The surface this binder covers is a stretch of strands and loops on a sialoadhesin-like protein from the lungfish Protopterus annectens. Aromatic side chains lie there among charged and polar ones, and a helical minibinder of 64 residues rests across them.

The target sequence: MDFLKAVIVEYFLIQVLIQDSKTWEVDLPQKVIGIQDSCVVIPCTFNYPGVEKQSNDITIIWYKYNGNSQYTEIYHKKKNLNALADKYILVGDSRKKDCSLKITNLQKTDEGYYHLRVEIAQLDAFSFITQAAYVSVSGKNLSHSSFKQLS

The starting binder: QPPLDFAERQLNEREREMLRRLRAQYGGKDSRDYRQYIDFLRQLRRDGQRLSRVEQAFLQDSRQ

Folding the sequences together gives this model.
């Protein structure tokens, strides 16, 4: 009895140790609504599996789905994407696990699915393609009518 | 180039668990989500992006 209890306890302790409480996770809305010619922020936080590291070299990358199984890299923390650099701004601090993305000068063509990819230097990477945020772009008239009652 | 089996052999226990979870989540190769995920990884590879070891092993599954 005591030997069997010790084996069961050790088995459960081993299972708890290999059940890393940290895994690849993202928390972002399924949908955000932006207004044409304005800005929107996709609020975003993430988590990654812990391997004890002295360096926190985290690279945030954002992709937009363009149909036909094609994705555009619209933001990359370590690349100069030229004209896109003023369009897509990472407003979060990746050291605080904040991946929030600002999209400026919204147009109807900005509507669609956006997903996060995170790379941890020389350790691992993950793409949150099934947890994308849909950015909906509404015309300017909606924002005008929505605020009239507060005068 | 090493075969894709080689990539799976190099995985540690956590990476193998992550791969098992991906396979369970996307086990139906006919699902739209599976096809989107694989197509995205193929695009990253064509664009010269380095895939993670788990991603490489999962992409190997798609070629069978």
């Amino acid at each position: 009895m005591d030997f069997l209890k010790a084996v069961i306890v050790e088995y459960f302790l081993i299972q708890v140790l290999i059940q890393d409480s940290k895994t690849w996770e993202v928390d972002l809305p399924q949908k955000v609504i932006g207004i044409q010619d304005s800005c929107v922020v996709i609020p975003c936080t993430f988590n990654y599996p812990g391997v004890e590291k002295q360096s926190n070299d985290i690279t945030i990358i954002w992709y937009k789905y363009n149909g036909n199984s094609q994705y555009t890299e619209i933001y990359h923390k370590k690349k100069n994407l030229n004209a896109l650099a003023d369009k897509y701004i990472l407003v979060g601090d990746s050291r605080k696990k904040d991946c929030s993305l600002k999209i400026t000068n919204l147009q109807k063509t900005d509507e669609g699915y956006y997903h996060l990819r995170v790379e941890i230097a020389q350790l691992d990477a993950f793409s949150f393609i099934t947890q994308a945020a849909y950015v909906s772009v509404s015309g300017k008239n909606l924002s005008h009518s929505s605020f009239k009652q507060l005068s | 180039q090493p075969p894709l089996d080689f990539a799976e052999r190099q995985l540690n226990e956590r990476e193998r668990e992550m791969l098992r979870r991906l396979r369970a989540q996307y086990g139906g190769k006919d699902s739209r989500d599976y096809r989107q995920y694989i197509d995205f990884l193929r695009q990253l590879r064509r664009d010269g992006q380095r895939l993670s070891r788990v991603e490489q092993a999962f992409l190997q599954d798609s070629r069978q």

Every complex here is a computed model, and every binding outcome a prediction rather than a measurement. Substitutions always refer to the binder, and we compare each variant with the working design, the best one so far.

## Variant 1

The R21K, D33E, F40M variant is predicted to bind far less tightly than the starting design. No reliable pose emerges, so we can only ask what was given up. In the binder's third helix, Phe40 lies against the target's Tyr63, Tyr71, His115, Ser127 and Ile129, and Asp33 against Thr130. Flexible methionine may replace that ring poorly, though the other substitutions could share the blame.

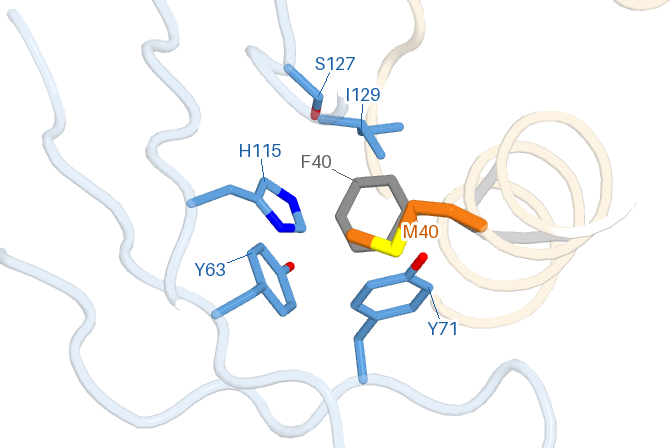
F40M, with the old side chain gray, the new one orange, and target residues Tyr63, Tyr71, His115, Ser127 and Ile129 blue. Here and below, any dashes link polar atoms that lie close in one sampled model; the text follows the consensus of the predictions, so the two can differ.

## Variant 2

Introduced together, Q49L and E55K are a large predicted setback, leaving no convincing pose. The binder's loop residue Gln49 only grazes the target, but Glu55, in the fourth helix, forms a salt bridge with target Arg117. Lysine plausibly turns that attraction into repulsion.

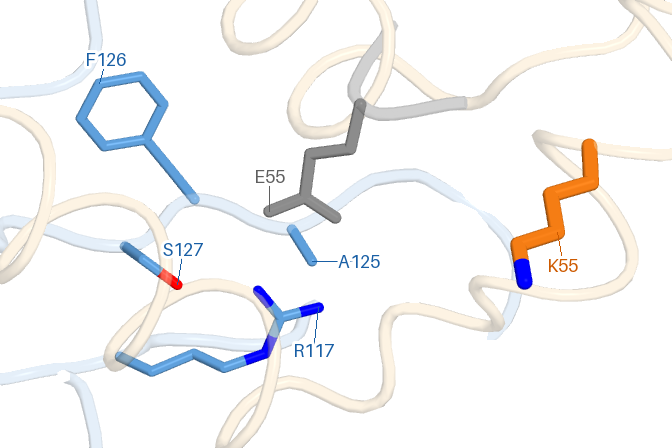
E55K laid onto the earlier pose, beside target Arg117, Ala125, Phe126 and Ser127.

## Variant 3

Against this target, E17R and M18T make for a better binder in the model. Both sit in the second helix. Where Glu17 had no steady partner, arginine forms a salt bridge with target Asp20. Threonine keeps methionine's packing on target Trp24, adds Phe126, and hydrogen-bonds to Asp124. Either could explain the gain, and both enter the working design.

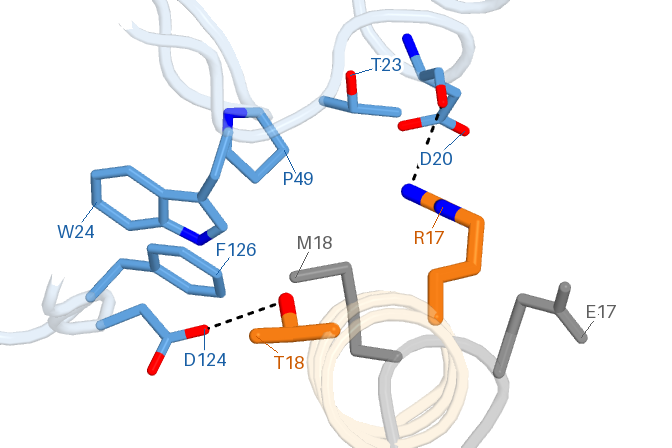
M18T and E17R with target Asp20, Trp24, Asp124 and Phe126.

## Variant 4

For the Q49T, R50K, S52G variant, predicted binding improves. These loop substitutions come with a shifted pose. Position 49 gives up a hydrogen bond to target Glu119, while Lys50 gains a backbone hydrogen bond to target Arg117, and the binder's Arg53 gains one to Asp124. Some contacts elsewhere lapse, including Thr18's bond to that aspartate. Glycine may let the loop settle differently, but we cannot separate the effects. All three are carried forward.

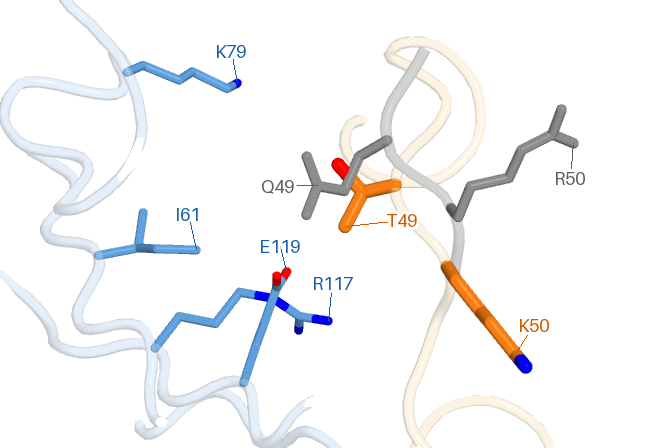
Q49T and R50K near target Lys79, Arg117 and Glu119.

## Variant 5

Following R21E, Q43E and G52A, the binder is expected to bind much more weakly, and it finds no dependable pose. In the working design, Arg21 and Gln43 hydrogen-bond to the target's backbone at Trp24 and Tyr71. Glutamate normally cannot donate such bonds, which may matter, and alanine also restricts the loop.

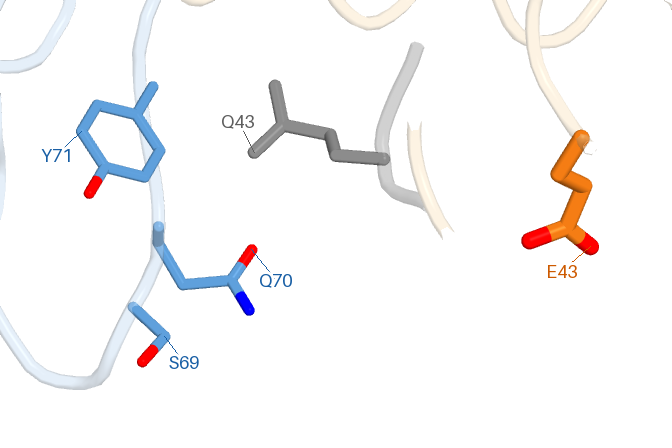
Q43E laid onto the earlier pose, beside target Ser69, Gln70 and Tyr71.

## Variant 6

The R17Q, Q36F, E55Y variant has far weaker predicted binding, with its placement uncertain. Binder Gln36 is peripheral, and Arg17 bonds to the backbone of target Asp20. Glu55 by now pairs with target Arg117, packs on Phe126 and hydrogen-bonds to Ser127. Tyrosine brings bulk without the charge, a likely part of the loss.

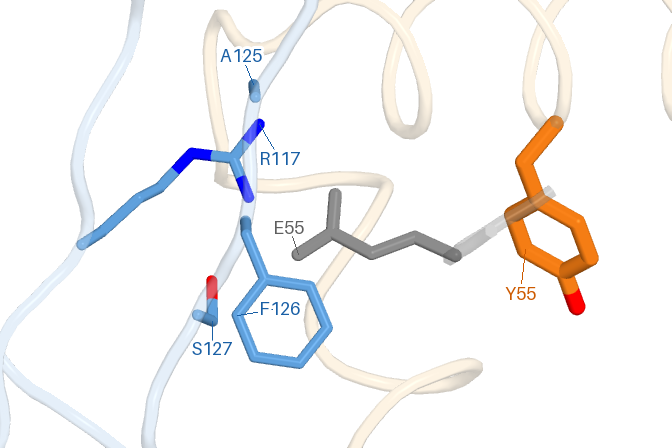
E55Y laid onto the earlier pose, with target Arg117, Phe126 and Ser127.

## Variant 7

In this binder, Y26R, F40L and E55A amount to a severe predicted setback. They remove the ring resting on target Thr130, the ring against Tyr63 and Tyr71, and the charge facing Arg117. No trustworthy pose remains to tell us which matters most.

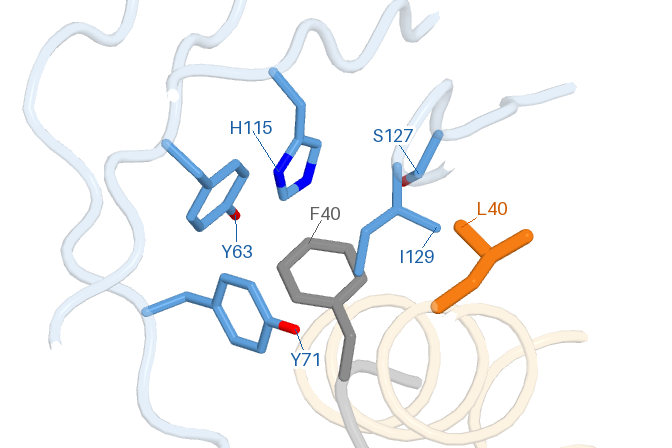
F40L laid onto the earlier pose, among target Tyr63, Tyr71, His115, Ser127 and Ile129.

## Variant 8

R14V and F40N make for a worse binder in the prediction. Valine touches target Thr23 but forfeits Arg14's salt bridge and hydrogen bond to Asp20. Asparagine still meets target Tyr71 and Ile129, yet no longer reaches Tyr63, His115 or Ser127. Both smaller side chains seem to leave useful surface unengaged.

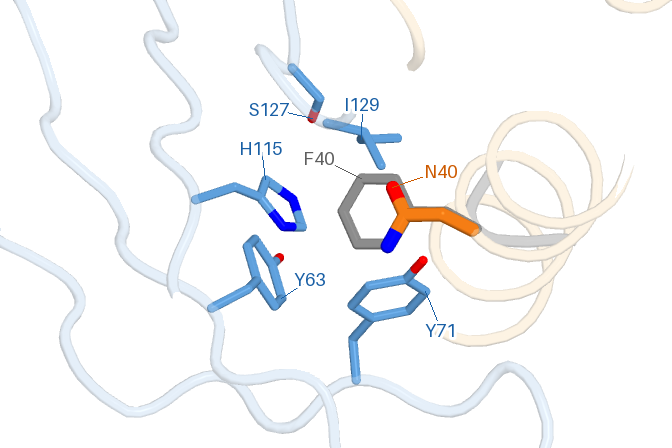
F40N among target Tyr63, Tyr71, His115, Ser127 and Ile129.

## Variant 9

With Q25A, T49A and R53T, modelled binding deteriorates sharply. Ala25 loses glutamine's hydrogen bond to target Thr130, and binder Arg17 loses its bond to Asp20. Position 49 stays marginal. Thr53 actually adds a hydrogen bond to target Asp124, although it removes a positive charge beside that acid. The contacts do not fully explain so large a drop.

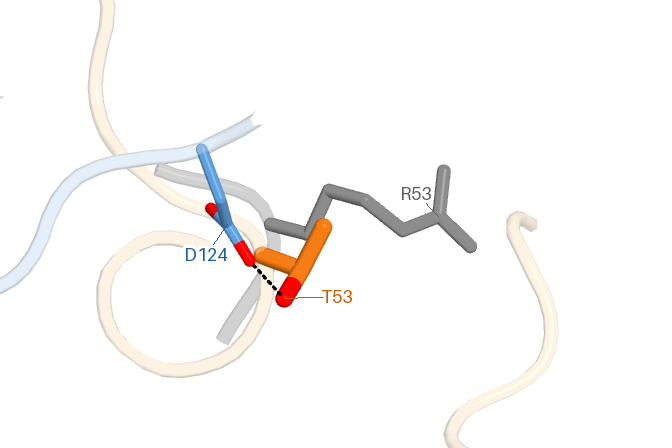
R53T beside target Asp124.

## Variant 10

After Q43N and G52N, the binder is predicted to hold the target far less tightly. The shorter amide at 43 leaves target Tyr71 and bonds to the backbone of Ser69 instead. Asn52 finds the backbone of target Ala125, but the pose shifts and Lys50 loses its bond to Arg117. New hydrogen bonds apparently do not make up for the displaced ones.

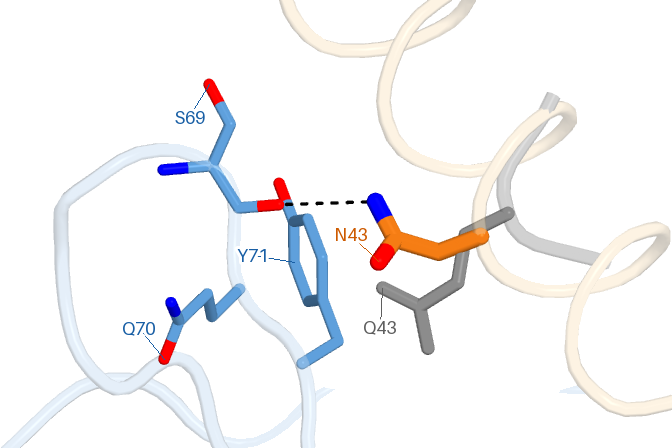
Q43N with target Ser69, Gln70 and Tyr71.

## Variant 11

The T18L, R21H, G52I variant binds far less tightly in the model, with no credible pose. Leucine enlarges the side chain against target Phe126, histidine may not reach the Trp24 backbone as arginine does, and branched isoleucine constrains the loop. Any of these could be responsible.

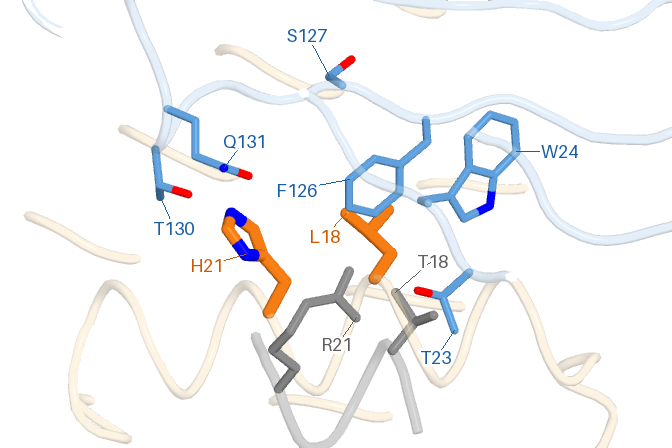
T18L and R21H laid onto the earlier pose, near target Thr23, Trp24 and Phe126.

## Variant 12

Introducing L22Y, Q25M and R53G is a predicted setback. Tyr22 keeps leucine's contact with target Phe126, extends to Phe128, and hydrogen-bonds to Trp24 and Gln131. Meanwhile Met25 trades the bond to target Thr130 for packing on Gln131, and Gly53 keeps only its backbone bond to Asp124. Those losses may outweigh the tyrosine's added contacts.

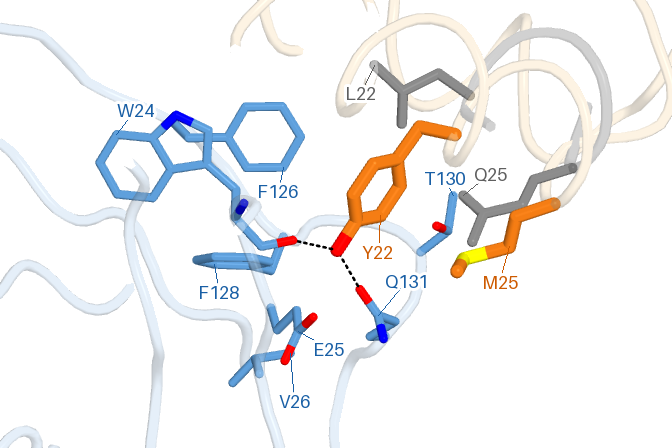
L22Y and Q25M with target Trp24, Phe126, Phe128, Thr130 and Gln131.

## Variant 13

F40Y and L51K make for a much worse predicted binder, without a settled pose. Tyrosine adds only a hydroxyl, but that may be hard to accommodate where Phe40 packs. Lysine, replacing a loop leucine that brushes target Arg117, also brings like charges together.

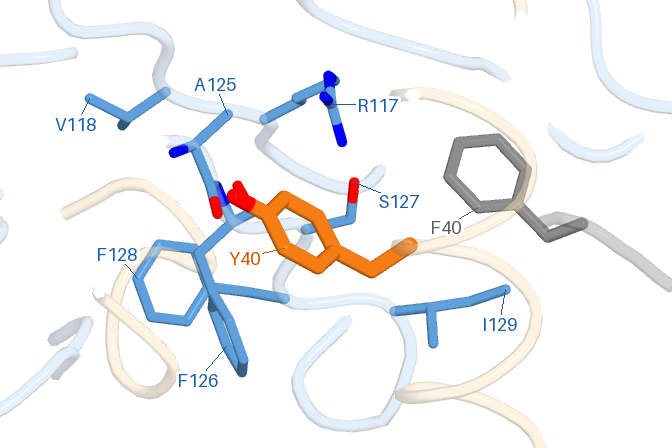
F40Y laid onto the earlier pose, with target Arg117, Phe126, Ser127 and Ile129.

## Variant 14

For E15K with L22R, computed binding falls steeply. Lysine removes a negative charge near target Asp124, which sounds helpful, but it finds no steady partner. Neither does Arg22, where leucine packed on target Phe126. The pose shifts, and binder Thr18 leaves Phe126 too. Placing a charge at this nonpolar contact is a plausible cause.

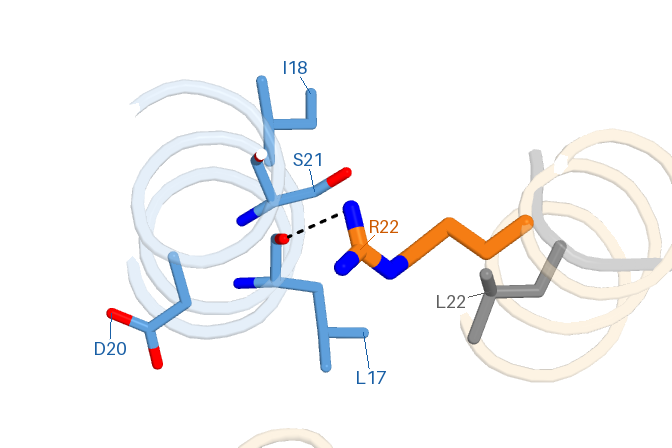
L22R, with the old binder laid onto the new pose, near target Leu17, Ile18, Asp20 and Ser21.

## Variant 15

Following F40W and R53K, the binder is expected to bind far more weakly. Lysine preserves arginine's contacts with target Asp124. Tryptophan keeps most of phenylalanine's and hydrogen-bonds to Ser127, but loses His115, while binder Gln43 stops packing on Tyr71. The larger ring may crowd its neighbors, though these modest changes hardly explain the size of the loss.

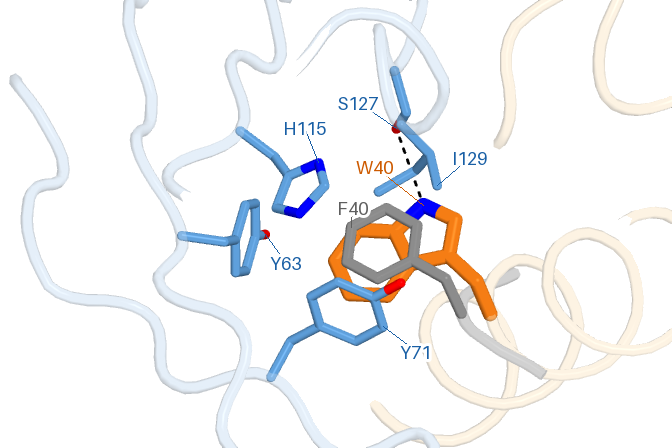
F40W among target Tyr63, Tyr71, His115, Ser127 and Ile129.

## Variant 16

The L4P, R21Q, V54A variant is predicted to bind more tightly. Position 4 has no steady target contact before or after. Gln21 retains the hydrogen bond to the backbone of target Trp24 and now packs on Trp24 and Phe126. Ala54, replacing a valine that skimmed Phe126, makes a backbone bond to target Asp124. Smaller side chains may allow a closer fit, despite lost contacts such as Lys50's bond to Arg117. All three join the working design.

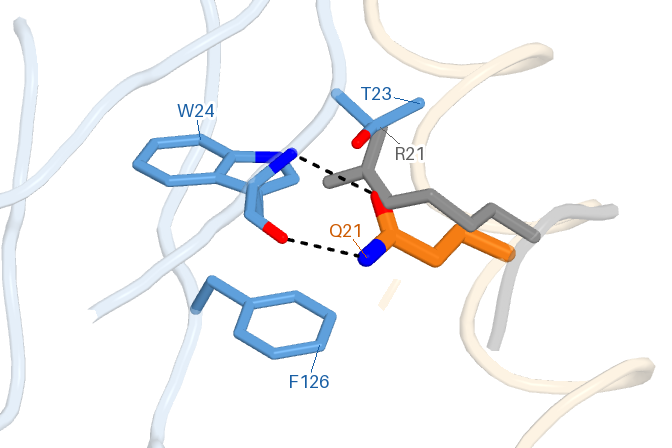
R21Q, with the old binder laid onto the new pose, beside target Thr23, Trp24 and Phe126.

## Variant 17

Introduced into this binder, Q25E and Q60D are a roughly neutral change for predicted binding. In this pose, position 25 only skirts target Phe126, whether amide or acid, and position 60 has no steady contact. That probably explains the tolerance, and the working design stays as it is.

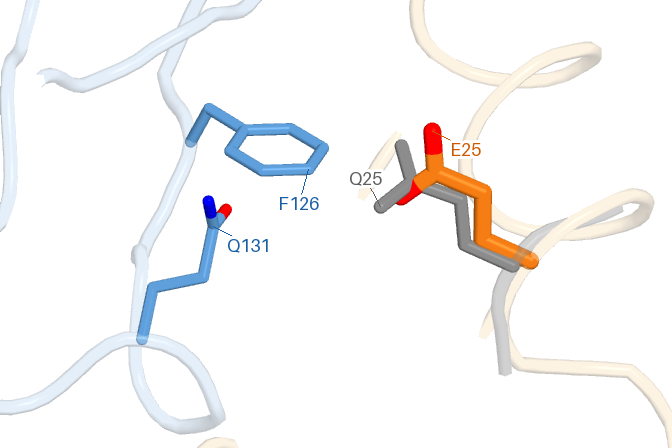
Q25E near target Phe126 and Gln131.

## What this target wants

The best design is variant 16, carrying L4P, E17R, M18T, R21Q, Q49T, R50K, S52G and V54A. It is predicted to bind far better than the start, with a confidently modelled interface.

Its sequence: QPPPDFAERQLNERERRTLRQLRAQYGGKDSRDYRQYIDFLRQLRRDGTKLGRAEQAFLQDSRQ

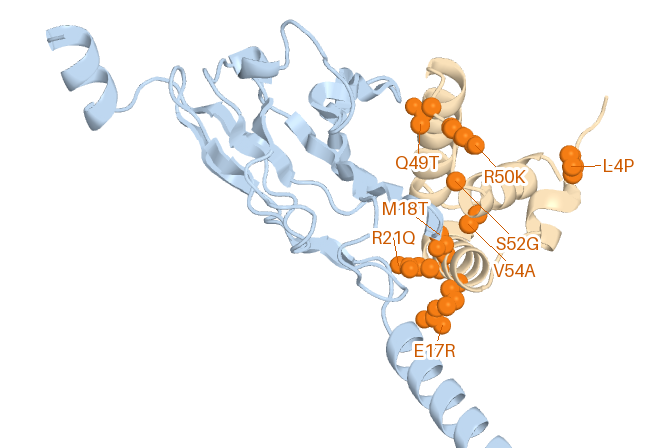
The final complex, with the target pale blue, the binder pale orange, and side chains that differ from the start as orange spheres.

Because substitutions always came in groups, these lessons are inferences. The predictions favor phenylalanine at binder position 40, against target Tyr63, Tyr71, Ser127 and Ile129; every variant replacing it fares worse, whether the newcomer is smaller, larger or more polar. Nearby, they favor glutamine at 43 to reach the Tyr71 backbone and glutamate at 55 to pair with Arg117.

Along the binder's second helix, they favor arginines at 14 and 17, with the latter beside target Asp20, and threonine at 18, glutamine at 21 and leucine at 22 over target Trp24 and Phe126. Tyrosine at 26 covers target Thr130. Around the loop, they favor glycine at 52, arginine at 53 and alanine at 54, whose backbone bonds to target Asp124.

The changes to avoid, on this computed evidence, are removing or reversing the charge at 55, putting a charge at 22, shortening or charging 43, and adding a side chain at 52.